# A nanobody against bacterial ribosomal protein uS15

The starting design was a 117-residue nanobody modelled against uS15, a protein of the bacterial small ribosomal subunit. All structures and binding effects here were computed, and none was measured.

Target: MSITAERKQALIKEYATKEGDTGSPEVQVAVLSERIANLTEHFKGHKNDNHSRRGLLKLVSQRRRLLDYVKGVDHARYQALITRLGLRR

Starting nanobody: EVQLVESGGGLVQPGGSLRLSCVGSGRFFSHSITGWYRQAPGQEPEFLARIYLEGDTDYADSVKGRFTISRDLAKSTVYLQMDYLKPEDTAVYYCNAFHTFRGKEAWGQGTQVTVSS

The two are predicted to dock like this:
């Protein structure tokens, strides 16, 4: 629903930090960001779906925790990632 | 199992203030990173503020200087003081608690804040 297999593969290739990387923070944040954007668009027409809203909030929280982890271990990497994805600090 | 209940939302004029409260159950907050998010119509949910286990705080740039998170662990309550409110602050506000040892997350039902003249 929130992301196709083809789109996920494209994001993995774009954000991989090295060949074969499917699970780094960069990849995970990119995939989460796509899912968040898609669900946000869905809610423009389905405001009463509280179950899906809980899912959207969970994705946003997951992304925030992952970004905070990156920030704590490598601030320059964090800055590059939020800039690349167009995210606010 | 864990329940969070927000309150304090409402209609306020630009430049006004509101304080939101989020009440949790038991000792959950003493081992949780707690915080606030909001979602305006048609927008992605947005992180606003967080208070860590040791009391340190973190804020989104959009609200830094205007919003203040605090907590009263004895009352299992987290607060968001919102000052100098603007129309773009209109949103549903959600509190969140993430229990660091259990890896469990809880959300409130949301409270509406409307800033309009």
């Amino acid at each position: 629903m929130s992301i196709t297999a083809e789109r996920k593969q494209a994001l993995i290739k774009e954000y991989a930090t090295k060949e074969g990387d499917t699970g780094s923070p960069e990849v995970q944040v990119a995939v989460l960001s796509e899912r968040i954007a898609n669900l946000t668009e869905h809610f423009k027409g389905h405001k009463n779906d509280n179950h899906s809203r809980r899912g959207l909030l969970k994705l946003v929280s997951q992304r925030r925790r992952l970004l905070d982890y990156v920030k704590g271990v490598d601030h320059a990497r964090y800055q590059a990632l939020i800039t690349r994805l167009g995210l606010r600090r | 199992e864990v329940q969070l209940v927000e309150s304090g939302g409402g209609l306020v004029q630009p430049g006004g203030s509101l304080r939101l409260s989020c009440v949790g159950s038991g000792r959950f907050f003493s081992h949780s990173i707690t915080g606030w998010y909001r979602q305006a119509p048609g927008q992605e949910p947005e992180f606003l503020a967080r208070i860590y286990l040791e009391g340190d705080t973190d804020y989104a740039d959009s609200v830094k200087g205007r919003f203040t998170i605090s907590r009263d662990l004895a009352k299992s309550t987290v607060y968001l003081q919102m000052d100098y409110l603007k129309p773009e602050d209109t949103a549903v506000y959600y509190c969140n608690a993430f229990h660091t040892f259990r890896g469990k997350e809880a959300w409130g039902q949301g409270t509406q804040v409307t800033v309009s003249s």

Residues are numbered sequentially along each chain, without an antibody numbering scheme.

The binder's framework residues Tyr37, Pro45, Phe47, Tyr94 and Trp107 lay against a helical stretch of the target comprising Arg53, Leu56, Leu57, Val60, Ser61 and Arg64. Binder Glu44 and Glu46 formed salt bridges with target Arg63 and Arg88, and the CDR2 and CDR3 loops reached target Asp68 and Arg65, respectively. Each trial altered the parent sequence, meaning the best design up to that point.

## Trial 1: D58M + N96L

Binder Asp58, in CDR2, sat near the like-charged target Asp68, while Asn96, in CDR3, had no steady contact. In the prediction, the D58M + N96L change seemed to hurt badly. The variant could not be placed confidently, and neither swap could be blamed individually.

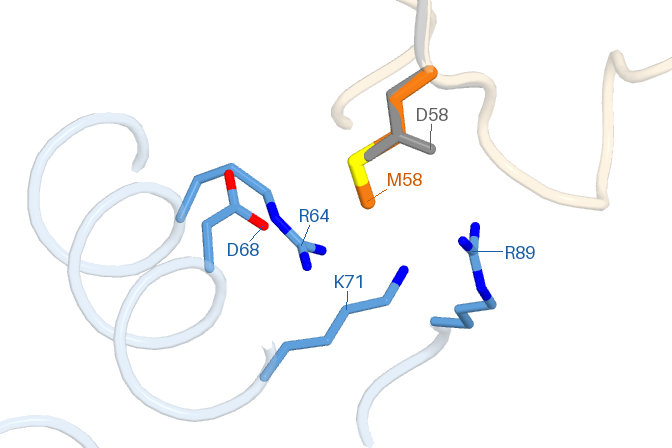
D58M on the parent's pose, with the old side chain gray, the new one orange, and target Arg64, Asp68, Lys71 and Arg89 blue. Throughout, dashed lines are the polar contacts of just the one model drawn; the text follows the consensus of the predictions, so the two can differ.

## Trial 2: D58E

This swap lengthened binder Asp58, keeping its negative charge beside target Asp68. On this prediction, D58E would leave binding about the same. Glu58 reached target Lys71 for a salt bridge, and binder Arg50 settled against target Arg64. The like-charge pairing remained, perhaps offsetting those gains.

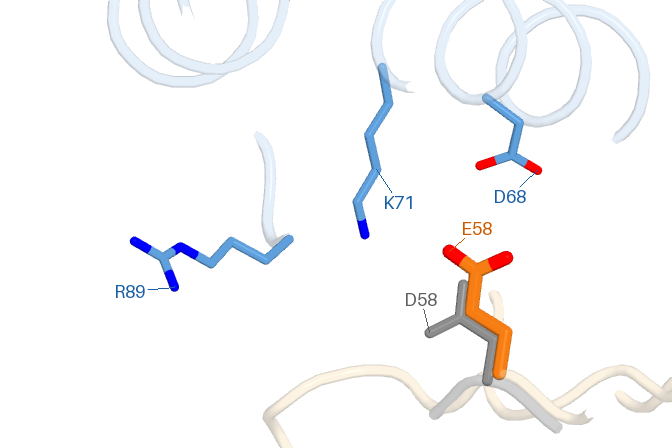
D58E with target Asp68, Lys71 and Arg89.

## Trial 3: Y52R + E105L

Binder Tyr52, in CDR2, had no regular partner, whereas Glu105, in CDR3, hydrogen-bonded to target Ser61 and formed a salt bridge with Arg65. With Y52R + E105L, the binder was predicted to grip far worse. No reliable pose emerged. Leucine can make neither polar bond, a plausible cost, although Arg52 may also have contributed.

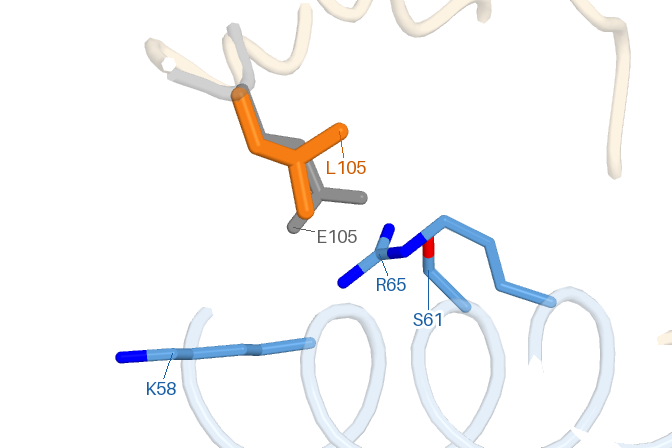
E105L on the parent's pose, with target Lys58, Ser61 and Arg65.

## Trial 4: R50L + F98R

Binder Arg50, in CDR2, bridged to target Asp68 but lay near the positive Arg64; Phe98, in CDR3, rested against target Arg65. Introducing R50L + F98R decreased the predicted affinity. The pose was uncertain. Losing a salt bridge and putting arginine beside arginine were both possible causes.

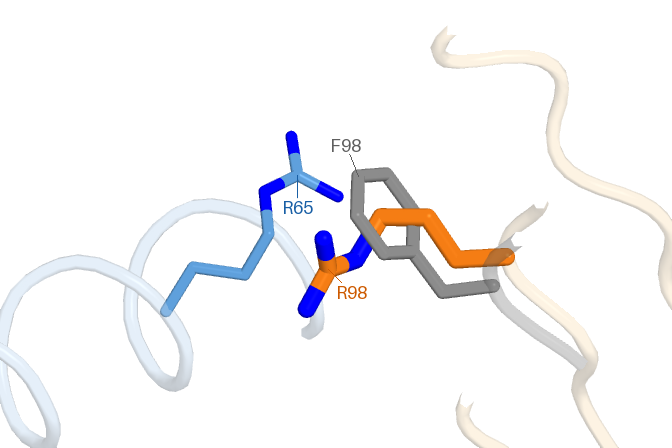
F98R with target Arg65.

## Trial 5: F98V + E105L

Both swaps replaced binder residues touching target Arg65, with Glu105 also bonding to Ser61. For F98V + E105L, computed binding was much lower. No dependable arrangement was found, perhaps because Arg65 had lost both its aromatic neighbor and its counter-charge.

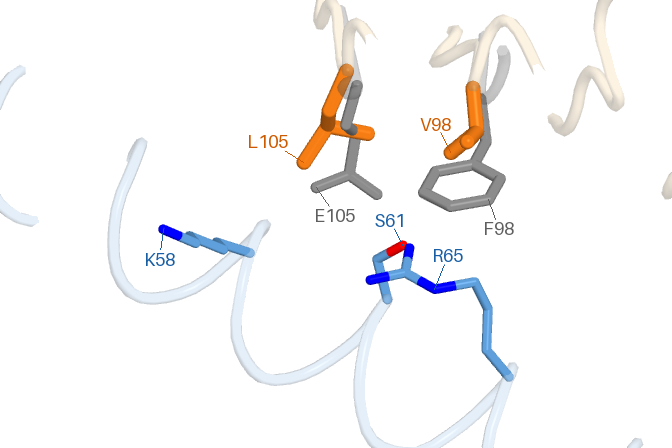
F98V + E105L on the parent's pose, with target Lys58, Ser61 and Arg65.

## Trial 6: F98K

Here only binder Phe98, the ring against target Arg65, was replaced. Put simply, F98K was expected to make the binder stick less tightly. Its placement was unresolved. An aromatic face can attract arginine's positive group, whereas lysine would probably repel it.

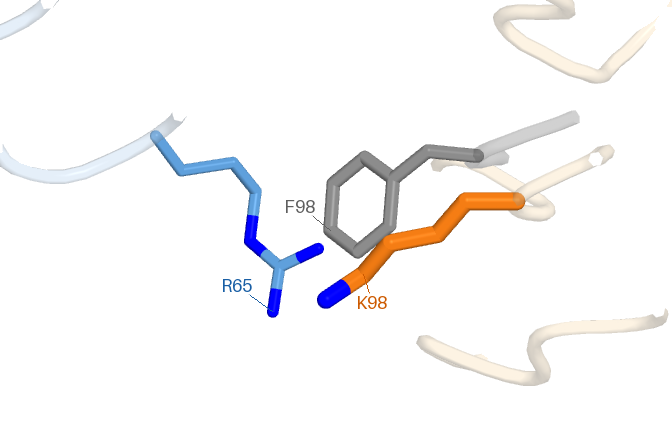
F98K with target Arg65.

## Trial 7: R50K

This swap kept the positive charge of binder Arg50, which sat between target Asp68 and Arg64. The R50K change seemed to help predicted binding. Lys50 retained the Asp68 salt bridge without the close approach to Arg64, so its smaller charged group probably preserved attraction while easing repulsion. R50K entered the parent sequence.

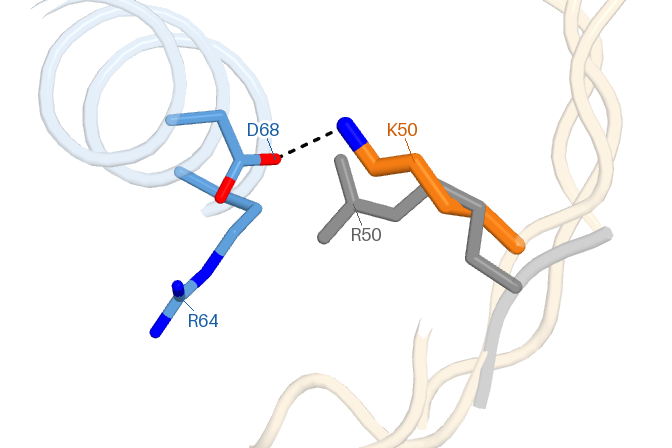
R50K with target Arg64 and Asp68.

## Trial 8: Y59D

Binder Tyr59, in CDR2, made no lasting contact with the target. On this prediction, Y59D would make binding much weaker. Asp59 made none either, so contacts did not explain the result. The ring may have supported the binder's own structure.

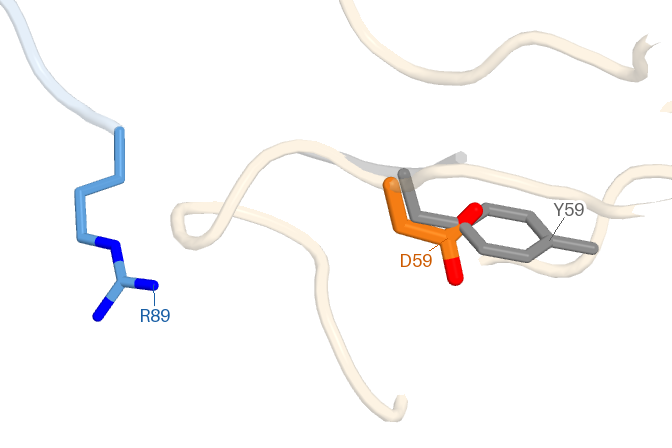
Y59D with target Arg89.

## Trial 9: D58W

A large, neutral ring replaced binder Asp58 beside target Asp68. With D58W, the modelled binder gripped about as well as before. Trp58 lay against target Lys71 and the like-charge pairing was gone, suggesting that this repulsion had mattered little. The parent sequence kept Asp58.

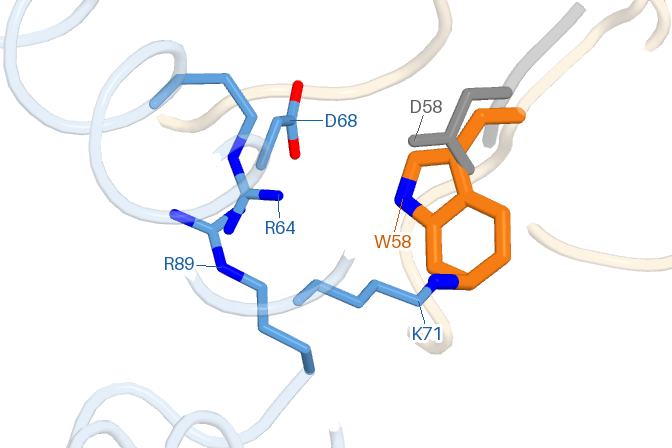
D58W with target Arg64, Asp68, Lys71 and Arg89.

## Trial 10: K50I

Binder Lys50 held the salt bridge to target Asp68. Introducing K50I sharply decreased the predicted affinity. No convincing pose remained. Isoleucine cannot pair with a carboxylate, so the lost bridge was the likely cause.

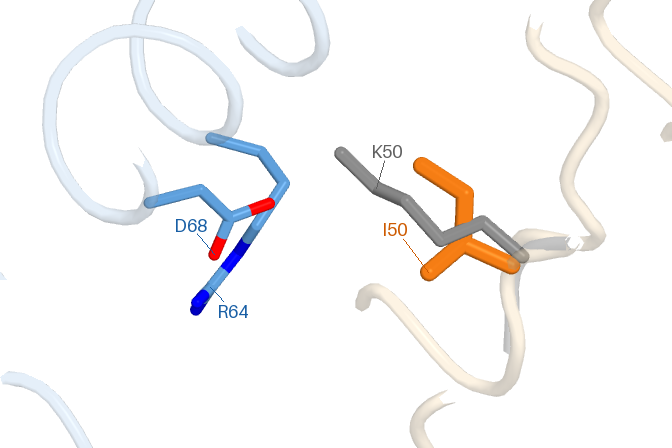
K50I on the parent's pose, with target Arg64 and Asp68.

## Trial 11: Y52G + Y59F

In the parent sequence, binder Tyr52 only grazed target Asp68, and Tyr59 had no steady partner. For Y52G + Y59F, computed binding was higher. Neither new residue made consistent contact, leaving the gain unexplained. Glycine may have let CDR2 relax while phenylalanine preserved a useful ring, but their effects were not separated. Both were carried forward.

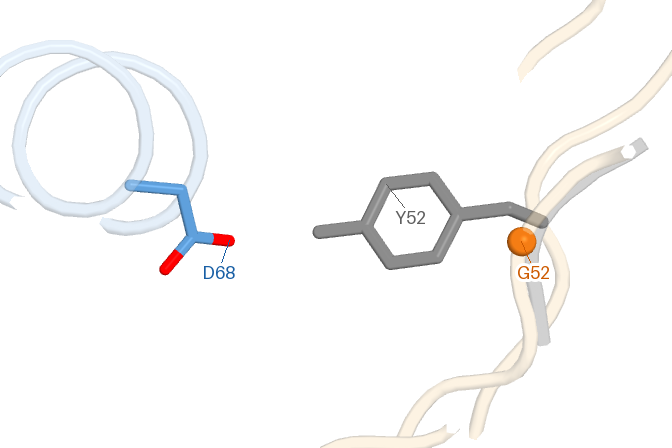
Y52G with target Asp68.

## Trial 12: D58S + F98L

Binder Asp58 still neighbored target Asp68, and Phe98 still leaned on Arg65. Put simply, D58S + F98L was predicted to make the binder stick far less tightly. The complex could not be modelled with confidence. Since position 58 had tolerated two single swaps, the lost ring was the likelier cause.

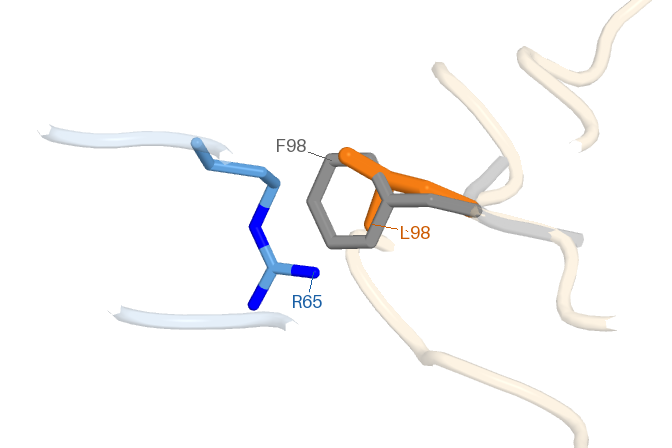
F98L on the parent's pose, with target Arg65.

## Trial 13: F98M

Flexible methionine replaced the binder's Phe98 ring at target Arg65. The F98M change seemed to hurt greatly in the prediction. The pose shifted: Met98 met target Lys47 and Arg53 instead, and binder Trp107 lost a contact with target Arg54. Hydrophobicity alone apparently could not hold the original arrangement.

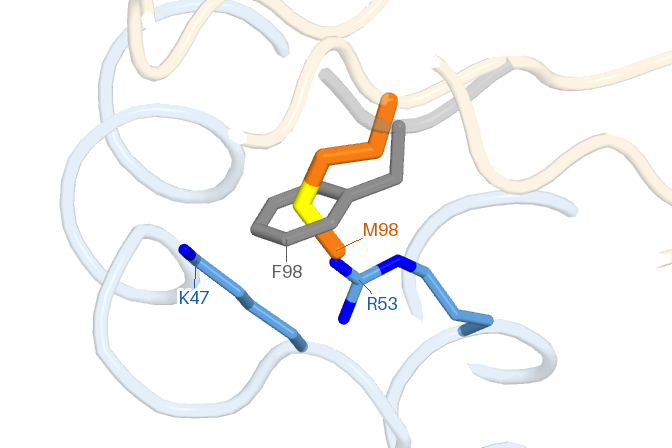
F98M, with the old binder laid onto the new pose, beside target Lys47 and Arg53.

## Trial 14: F98W

This swap enlarged the binder's ring against target Arg65. On this prediction, F98W would make binding essentially no different. Trp98 kept that contact, and binder Glu46 regained its salt bridge with target Arg88. A flat aromatic face seemed sufficient, with no benefit from extra size, and Phe98 stayed.

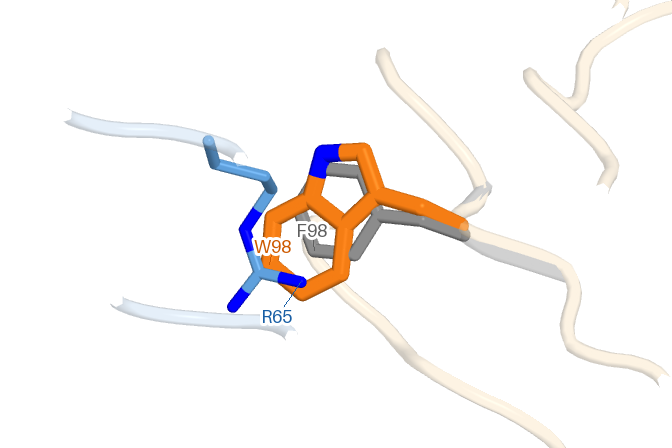
F98W with target Arg65.

## Trial 15: F98L

Leucine replaced binder Phe98 at target Arg65, this time alone. With F98L, the binder was expected to grip far worse. It found no trustworthy pose. This swap was thus enough to account for the loss in trial 12, probably because leucine lacks an aromatic face.

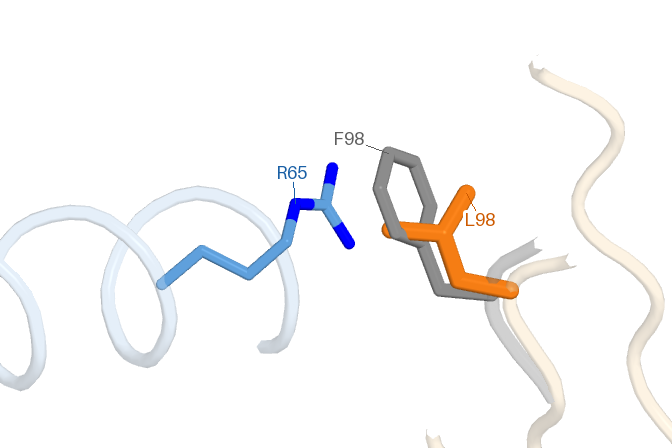
F98L on the parent's pose, with target Arg65.

## Trial 16: F98Y + E105P

Binder Phe98 and Glu105 both engaged target Arg65, and Glu105 also bonded to Ser61. Introducing F98Y + E105P greatly decreased the predicted affinity. The binder's position was unclear. Tyrosine kept a ring, so suspicion fell on proline, which removes the carboxylate and constrains the backbone, but neither swap was tested alone.

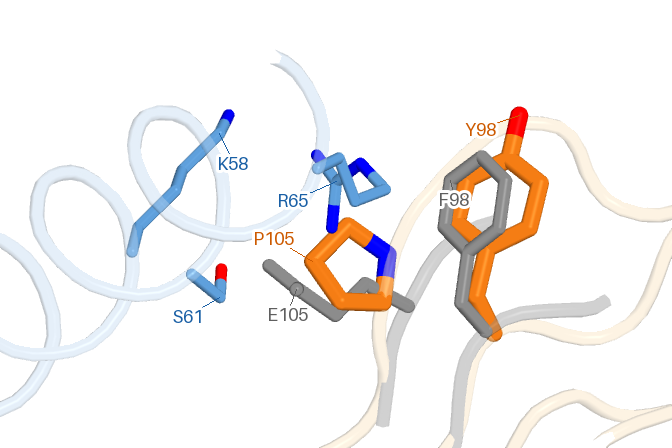
F98Y + E105P on the parent's pose, with target Lys58, Ser61 and Arg65.

## The resulting design

The best design came from trial 11 and carried R50K + Y52G + Y59F. Its predicted binding was far better than the starting design's, and its modelled interface was moderately confident.

Final nanobody: EVQLVESGGGLVQPGGSLRLSCVGSGRFFSHSITGWYRQAPGQEPEFLAKIGLEGDTDFADSVKGRFTISRDLAKSTVYLQMDYLKPEDTAVYYCNAFHTFRGKEAWGQGTQVTVSS

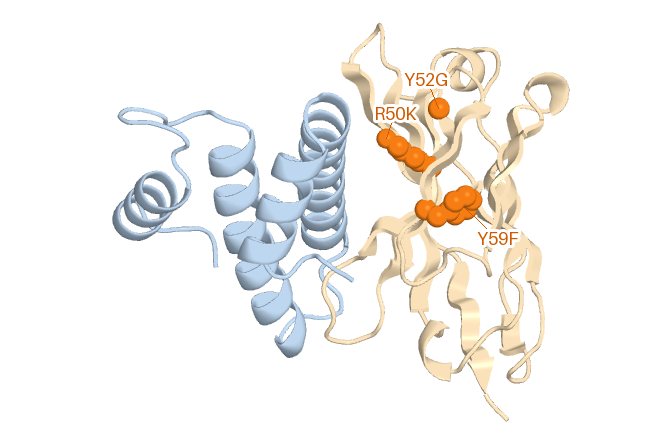
The final complex, with the target pale blue, the binder pale orange and the changed side chains as orange spheres.

## What this target wants from a binder

The modelled interface rested on binder Tyr37, Pro45, Phe47, Tyr94 and Trp107 covering the target helix around Leu57 and Val60, with Glu44 paired to target Arg63. These framework positions were never varied.

In the loops, the predictions favored a positive residue at binder position 50 for target Asp68, with lysine ahead of arginine, and phenylalanine or tryptophan at 98 for target Arg65. They also favored keeping Glu105 for target Ser61 and Arg65, although it was only ever replaced alongside another swap. Gly52 and Phe59 were favored as a pair, while position 58 accepted aspartate, glutamate or tryptophan.

The choices to avoid, on these predictions, were an aliphatic residue at 50, an aliphatic or positive residue at 98, and aspartate at 59, even though that position made no steady contact with the target.